A nanobody against an AlpA family transcriptional regulator

The target was an AlpA family transcriptional regulator from Rhodobacterales, and the site lay on its C-terminal helices and adjoining loops.

Target sequence: MTALTNSTAIPAEPPKFSPAALVPNALLRTPDVCAVTGMARPTLYEAMAKGIFPRPIKLGEKSSAWGAAEVNMWCAYRLAGKTEDQLKTLVIELTEARKHCA

Starting nanobody: QVQLVESGGGLVQAGGSLRLSCAASGATSSLDRMTWFRQAPGKEREFVAAVYLLGGMTTYLPSVKGRFTISRDNAKNTVYLQMSSLKPEDTAVYYCGGTDFNSNRTFSNPDYWGQGTQVTVSS

Predicted structure:
Amino acid sequence: MTALTNSTAIPAEPPKFSPAALVPNALLRTPDVCAVTGMARPTLYEAMAKGIFPRPIKLGEKSSAWGAAEVNMWCAYRLAGKTEDQLKTLVIELTEARKHCA
Amino acid sequence: QVQLVESGGGLVQAGGSLRLSCAASGATSSLDRMTWFRQAPGKEREFVAAVYLLGGMTTYLPSVKGRFTISRDNAKNTVYLQMSSLKPEDTAVYYCGGTDFNSNRTFSNPDYWGQGTQVTVSS
């Protein structure tokens, strides 16, 4: 049990968060990412196009996801007040972290 | 400028454990990522582990995942590499690297390097 003892509905209304975002190795789909980041779907796609949010990894031919850790790192940078240029640098780094480091 | 100093290396028997430290000093407020590398004699330097200092995300070389843990002491500007279940193939000089958040470098090619600390794992 993750600490909140008798409640499976912590918010009084349908939550905007995804429980999968609480698991560090989880893979998040677009609705989860929107819920965690607070971005609407068009805003998320625009952020990716601008390079201020990482693009998803492919799980299959038509299936894509993000790592929860990457999304949480992005949120941490936004909460710390990092600029768009700093977010672009973070995105480059996160993308490199996915690849073999030589 | 940032200075990085590694410590904690030494000789250890296979199966043993060792904790490396990387102390950062100078203009450290710009550091976003800290990385451990290692270089065995006659081999190229290879990535071992990295940590993002703000959000705490970590990533590891597959061959050390589950045996090595990178961590940070927020108050001390120090990053650690806890190594366990050590094998002779882990023998190398271990280097600490630091990357600025505004750098166009990645954690795999950091801005700053330490001098290295020797780890020797005997069979």

Residues are numbered sequentially along each chain, without an antibody scheme. All structures and binding changes were computed, and none was measured at the bench. Each mutant was built on the best nanobody so far, the incumbent, and its swaps were carried forward only if it took over.

1. With phenylalanine 101 to tyrosine in place in CDR3, the target was predicted to be engaged about as well as by the starting design, which remained the incumbent. Neither could be placed reliably on the target, so the tie said little about the added hydroxyl.

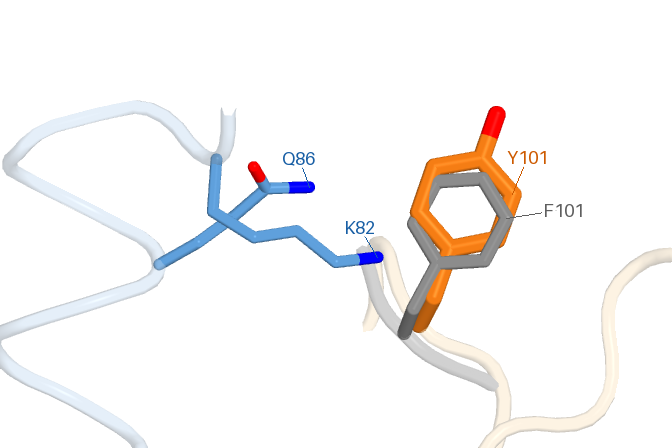
Phenylalanine 101 to tyrosine, with the old binder laid onto the new pose, the old side chain gray, the new one orange, and target Lys82 and Gln86 blue. The close-ups each come from a single predicted structure, whose polar contacts are dashed; the text follows the consensus of the predictions, so the two can differ.

2. After aspartate 32 to lysine in CDR1, the binder was predicted to bind far more tightly, and this mutant became the incumbent. A credible pose emerged, with Lys32 forming a salt bridge to target Glu93. An aspartate there had presumably repelled the glutamate, so reversing the charge would have turned a penalty into an attraction.

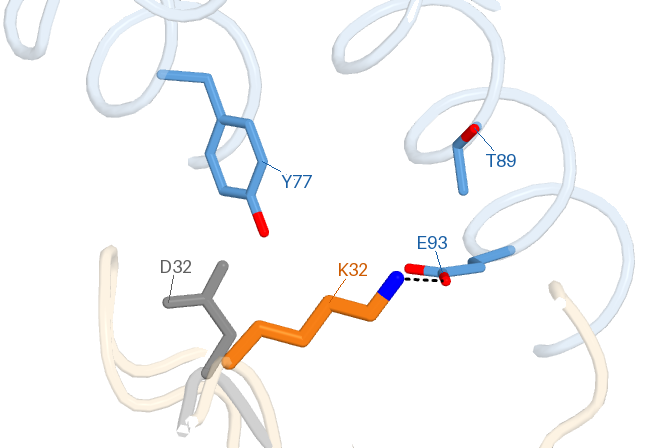
Aspartate 32 to lysine, with the old binder laid onto the new pose, beside target Tyr77, Thr89 and Glu93.

3. Once glycine 55 to arginine was present in CDR2, the binder's hold was expected to loosen greatly. Gly55 had grazed target Met73 and Ala76, and the mutant had no dependable pose. There was probably little room for a long, charged side chain so near the helix.

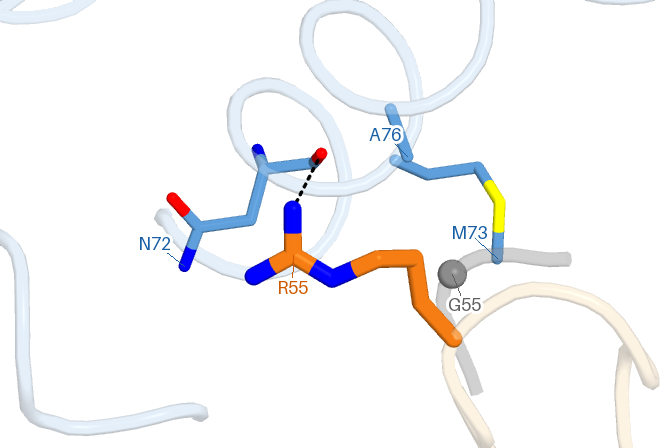
Glycine 55 to arginine, near target Asn72, Met73 and Ala76.

4. With glycine 56 to lysine in CDR2 and arginine 105 to isoleucine in CDR3, modelled engagement was far worse than the incumbent's. Lys56 brushed target Met73 as glycine had, while Ile105 lost the arginine's marginal contact with target Glu93. Losing a positive charge or glycine's flexibility may have mattered, but such faint contacts did not explain the drop.

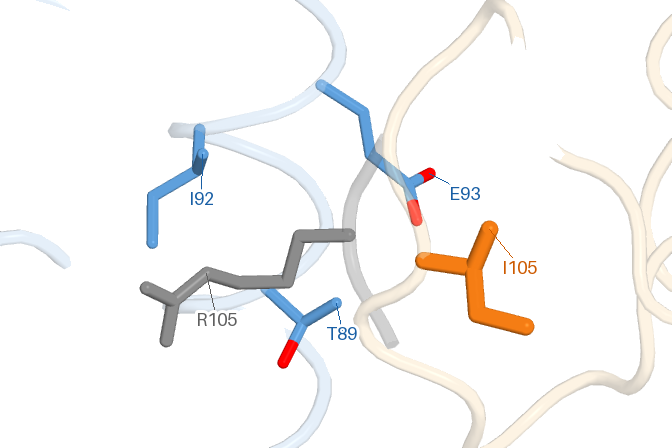
Arginine 105 to isoleucine, near target Thr89, Ile92 and Glu93.

5. After tyrosine 52 to leucine in CDR2, predicted binding was much looser. Tyr52 had rested against target Met73 and Glu93 and hydrogen bonded to the glutamate, whereas the mutant could not be placed with confidence. Leucine has neither the flat ring nor the hydroxyl, and this partly greasy, partly charged spot seemed to use both.

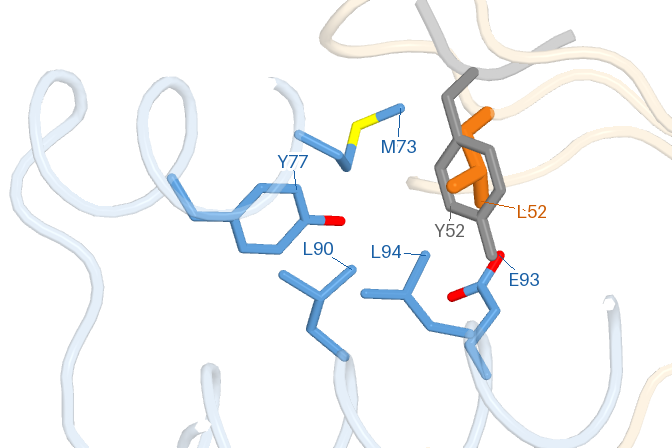
Tyrosine 52 to leucine, among target Met73, Tyr77, Leu90, Glu93 and Leu94.

6. Given leucine 54 to tryptophan in CDR2 and phenylalanine 101 to tyrosine in CDR3, the hold was expected to weaken sharply. Leu54 had lain against target Tyr77 and Ala80, and Phe101 against target Tyr77 and Lys82, but no reliable pose survived. I suspected the bulky indole, though the pair could not separate the swaps.

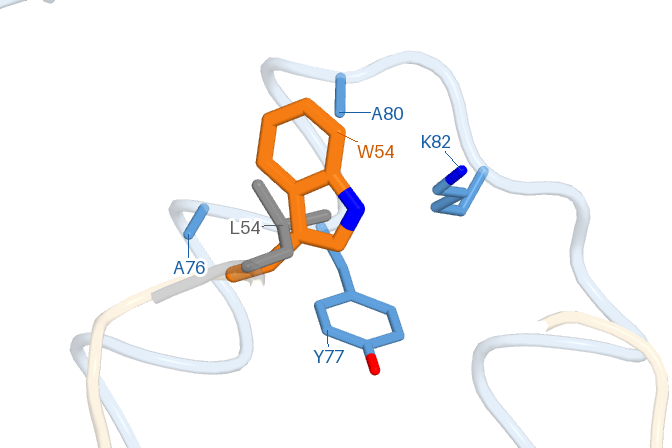
Leucine 54 to tryptophan, with the mutant laid onto the earlier pose, beside target Ala76, Tyr77, Ala80 and Lys82.

7. With leucine 54 to histidine alone, the target was predicted to be engaged far worse than by the incumbent. The pose again became uncertain. A polar ring was probably a poor substitute for leucine on the hydrophobic patch formed by target Tyr77 and Ala80.

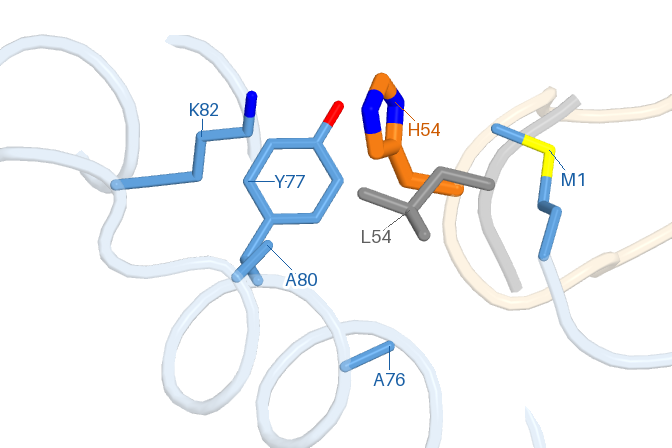
Leucine 54 to histidine, near target Ala76, Tyr77, Ala80 and Lys82.

8. After leucine 54 to isoleucine in CDR2 and threonine 106 to proline in CDR3, the binder was predicted to bind about as before, and the incumbent stayed. Ile54 kept the packing against target Tyr77 and Ala80 and added Ala76, consistent with a patch suited to medium aliphatic side chains. Neither residue at binder position 106 made a lasting target contact.

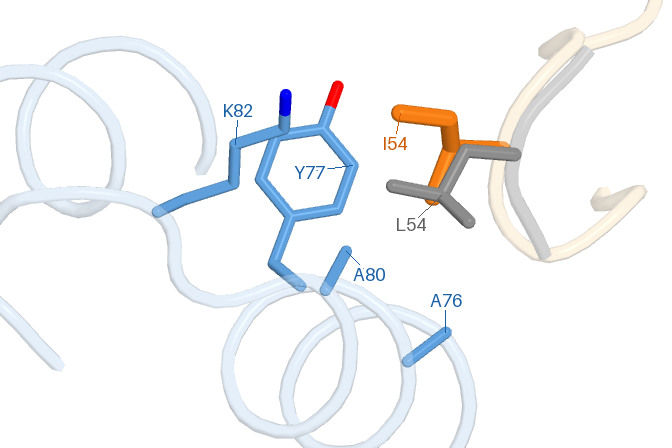
Leucine 54 to isoleucine, near target Ala76, Tyr77, Ala80 and Lys82.

9. Once threonine 59 to valine in CDR2 and phenylalanine 101 to tyrosine in CDR3 were present, the hold was expected to tighten, and this mutant took over. Thr59 had only skimmed target Ala97, whereas Val59 packed against target His100, and binder Phe107 gained contact with target Glu96. Tyr101 met target Tyr77 and Lys82 just as phenylalanine had. That pointed toward the more hydrophobic valine, without isolating its effect.

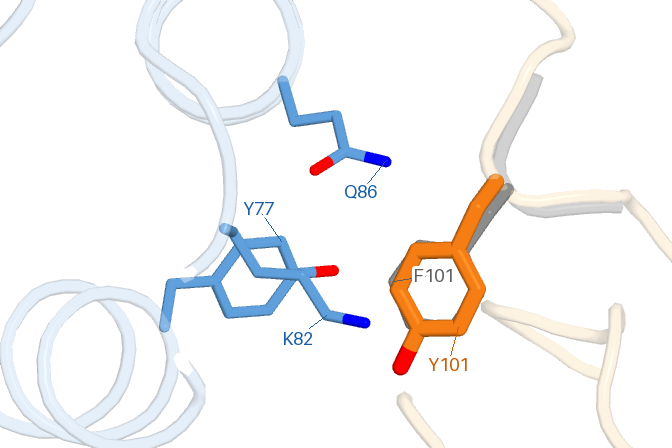
Phenylalanine 101 to tyrosine, near target Tyr77, Lys82 and Gln86.

10. With tyrosine 101 to lysine and phenylalanine 107 to isoleucine, both in CDR3, computed engagement fell far below the incumbent's. Lys101 traded packing against target Tyr77 and Lys82 for a likely repulsion from that lysine. Ile107 kept target His100 but lost Glu96 and Ala97, and binder Tyr52 lost its hydrogen bond to target Glu93. Either swap could have been costly.

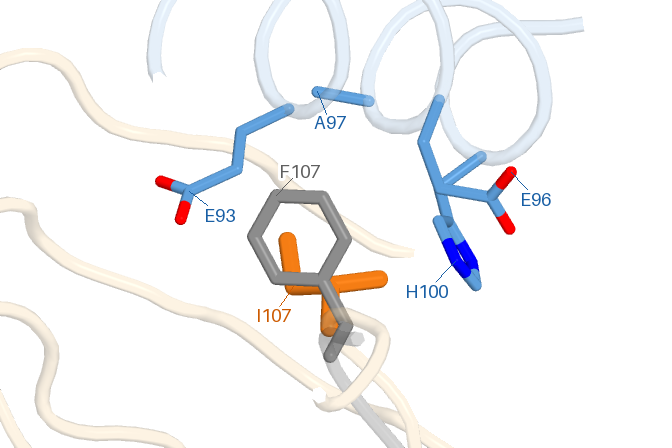
Phenylalanine 107 to isoleucine, near target Glu93, Glu96, Ala97 and His100.

11. After serine 108 to aspartate in CDR3, predicted binding was essentially unchanged, and the swap was not kept. Serine had made no consistent target contact, and aspartate only grazed target His100, apparently too peripheral for its charge to matter.

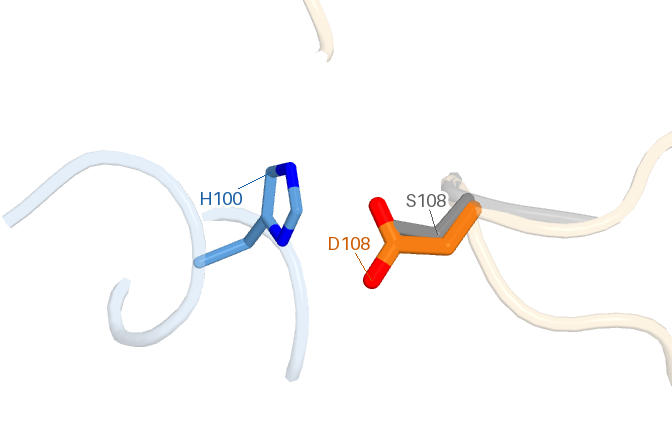
Serine 108 to aspartate, with the old binder laid onto the new pose, beside target His100.

12. Given valine 59 to tyrosine in CDR2 and tyrosine 101 to methionine in CDR3, the hold was expected to tighten, making this the new incumbent. The larger Tyr59 lay against target Ala97 and Cys101 instead of His100, while Met101 kept target Lys82 but lost Tyr77. Binder Phe47 and Phe107 also reached target Cys101, and binder Asn102 hydrogen bonded to target Gln86. These gains apparently outweighed the losses, which included binder Met57 leaving target Leu94 and Phe107 leaving target Glu96. Neither swap could be credited alone.

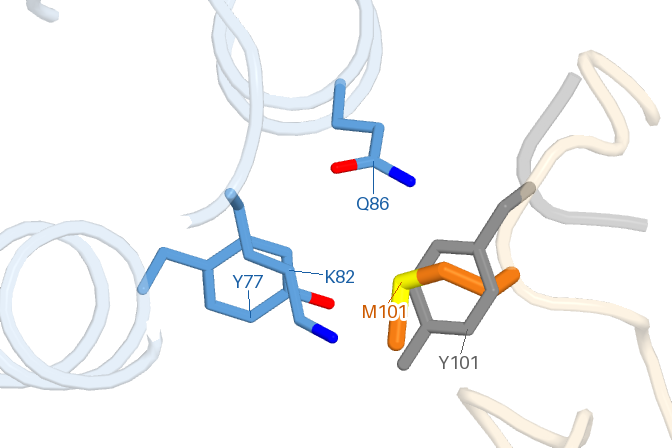
Tyrosine 101 to methionine, near target Tyr77, Lys82 and Gln86.

13. With methionine 57 to phenylalanine in CDR2, modelled engagement was far worse than the incumbent's. The ring retained target Ala69 and Met73 but lost Glu70. Binder Phe47 and Phe107 left target Cys101, and Tyr52 left target Leu90, although Lys32 gained packing against target Glu93 and Phe107 against target His100. The rigid ring may have shifted the whole binder where flexible methionine had fitted.

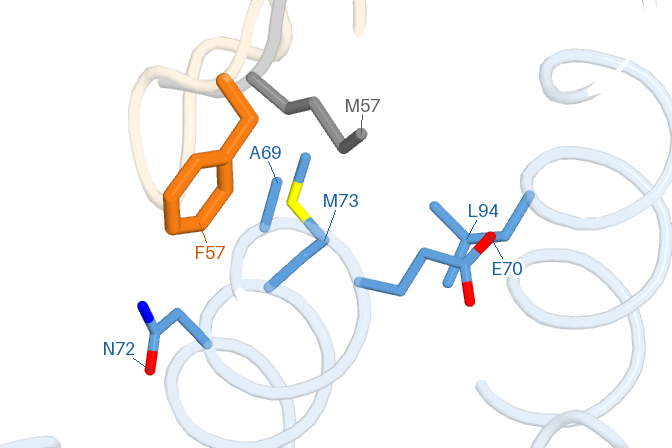
Methionine 57 to phenylalanine, among target Ala69, Glu70, Asn72, Met73 and Leu94.

14. After tyrosine 52 to histidine in CDR2 and phenylalanine 107 to tyrosine in CDR3, the binder was predicted to bind much more loosely. His52, probably too short, kept target Met73 but lost Leu90 and Glu93, hydrogen bond included. Tyr107 held target Cys101 but not Ala97. Renewed contact between binder Met57 and target Leu94 evidently did not compensate.

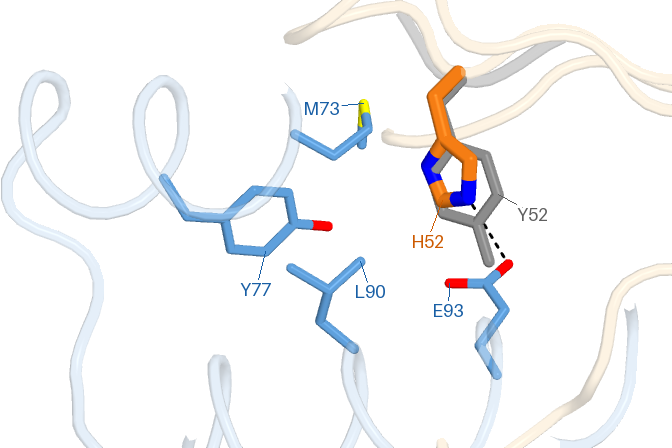
Tyrosine 52 to histidine, among target Met73, Tyr77, Leu90 and Glu93.

15. Once arginine 33 to tyrosine in CDR1 and leucine 54 to phenylalanine in CDR2 were present, the hold was expected to loosen greatly. Arg33 had formed a salt bridge with target Glu93, and Leu54 had nestled among target Ala76, Tyr77, Ala80 and Lys82. The mutant had no trustworthy pose, perhaps through lost charge pairing, crowding by the new rings, or both.

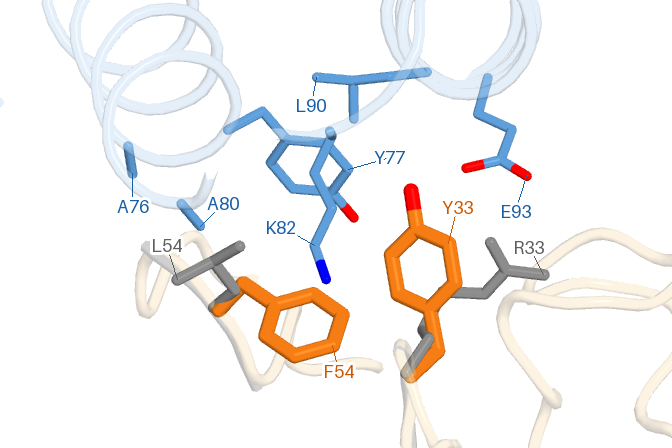
Leucine 54 to phenylalanine and arginine 33 to tyrosine, with the mutant laid onto the earlier pose, beside target Ala76, Tyr77, Ala80, Lys82, Leu90 and Glu93.

16. With tyrosine 52 to tryptophan in CDR2 and phenylalanine 107 to alanine in CDR3, predicted engagement was far poorer than the incumbent's. Trp52 kept target Met73 and a hydrogen bond to Glu93, but no longer packed against Leu90 or Glu93. Little Ala107 lost target Ala97 and Cys101, and binder Phe47 also left that cysteine, while Met57 regained target Leu94. Keeping the hydrogen bond thus seemed insufficient when so much packing went.

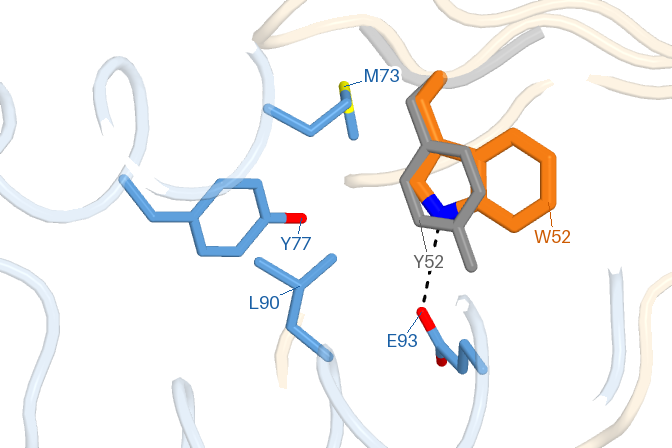
Tyrosine 52 to tryptophan, among target Met73, Tyr77, Leu90 and Glu93.

17. After methionine 57 to leucine in CDR2 and serine 103 to histidine in CDR3, predicted binding was looser. His103 brushed target Thr89 and Glu93 as serine had. Leu57, like phenylalanine earlier, kept target Ala69 and Met73 but lost Glu70, suggesting that methionine's unbranched reach mattered, though the histidine could have contributed.

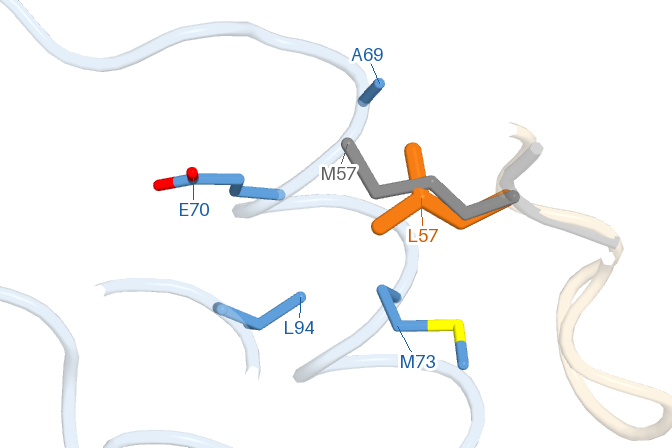
Methionine 57 to leucine, near target Ala69, Glu70, Met73 and Leu94.

The best design was mutant 12, which differed from the start by aspartate 32 to lysine, threonine 59 to tyrosine and phenylalanine 101 to methionine. It was predicted to bind far better than the start, with moderate confidence in its interface.

Final sequence: QVQLVESGGGLVQAGGSLRLSCAASGATSSLKRMTWFRQAPGKEREFVAAVYLLGGMTYYLPSVKGRFTISRDNAKNTVYLQMSSLKPEDTAVYYCGGTDMNSNRTFSNPDYWGQGTQVTVSS

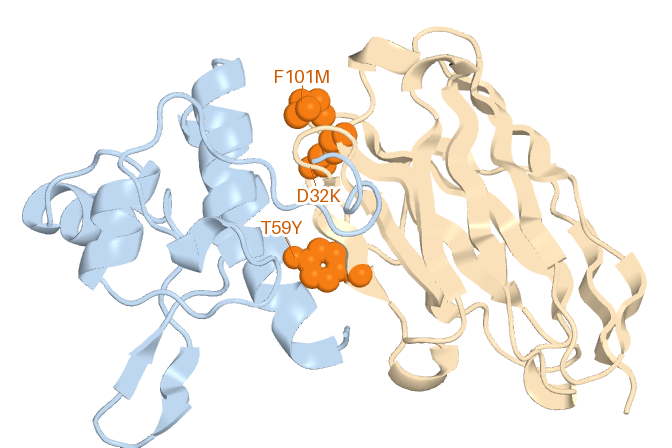
The final complex, with the target pale blue, the binder pale orange and side chains that differ from the start as orange spheres.

Overall, the predictions favored a binder that surrounded target Glu93 with positive charges at 32 and 33 and a tyrosine at 52, whose ring also covered target Met73 and Leu90. They favored leucine or isoleucine at 54 against target Ala76, Tyr77 and Ala80, and a flexible methionine at 57 along target Ala69, Glu70 and Met73. In the best design, binder aromatics at 47, 59 and 107 gathered around target Cys101, an uncharged side chain at binder position 101 lay against target Lys82, and binder Asn102 hydrogen bonded to target Gln86. Framework Tyr60 and Lys65, never varied, met target Ala102 through a backbone hydrogen bond and packing, respectively. The predictions argued against aspartate at 32, arginine at 55, histidine at 54, and the replacements tried for Tyr52 and Met57. On the weaker evidence of paired swaps, they also discouraged large rings at 54, lysine at 101, and giving up Arg33 or Phe107.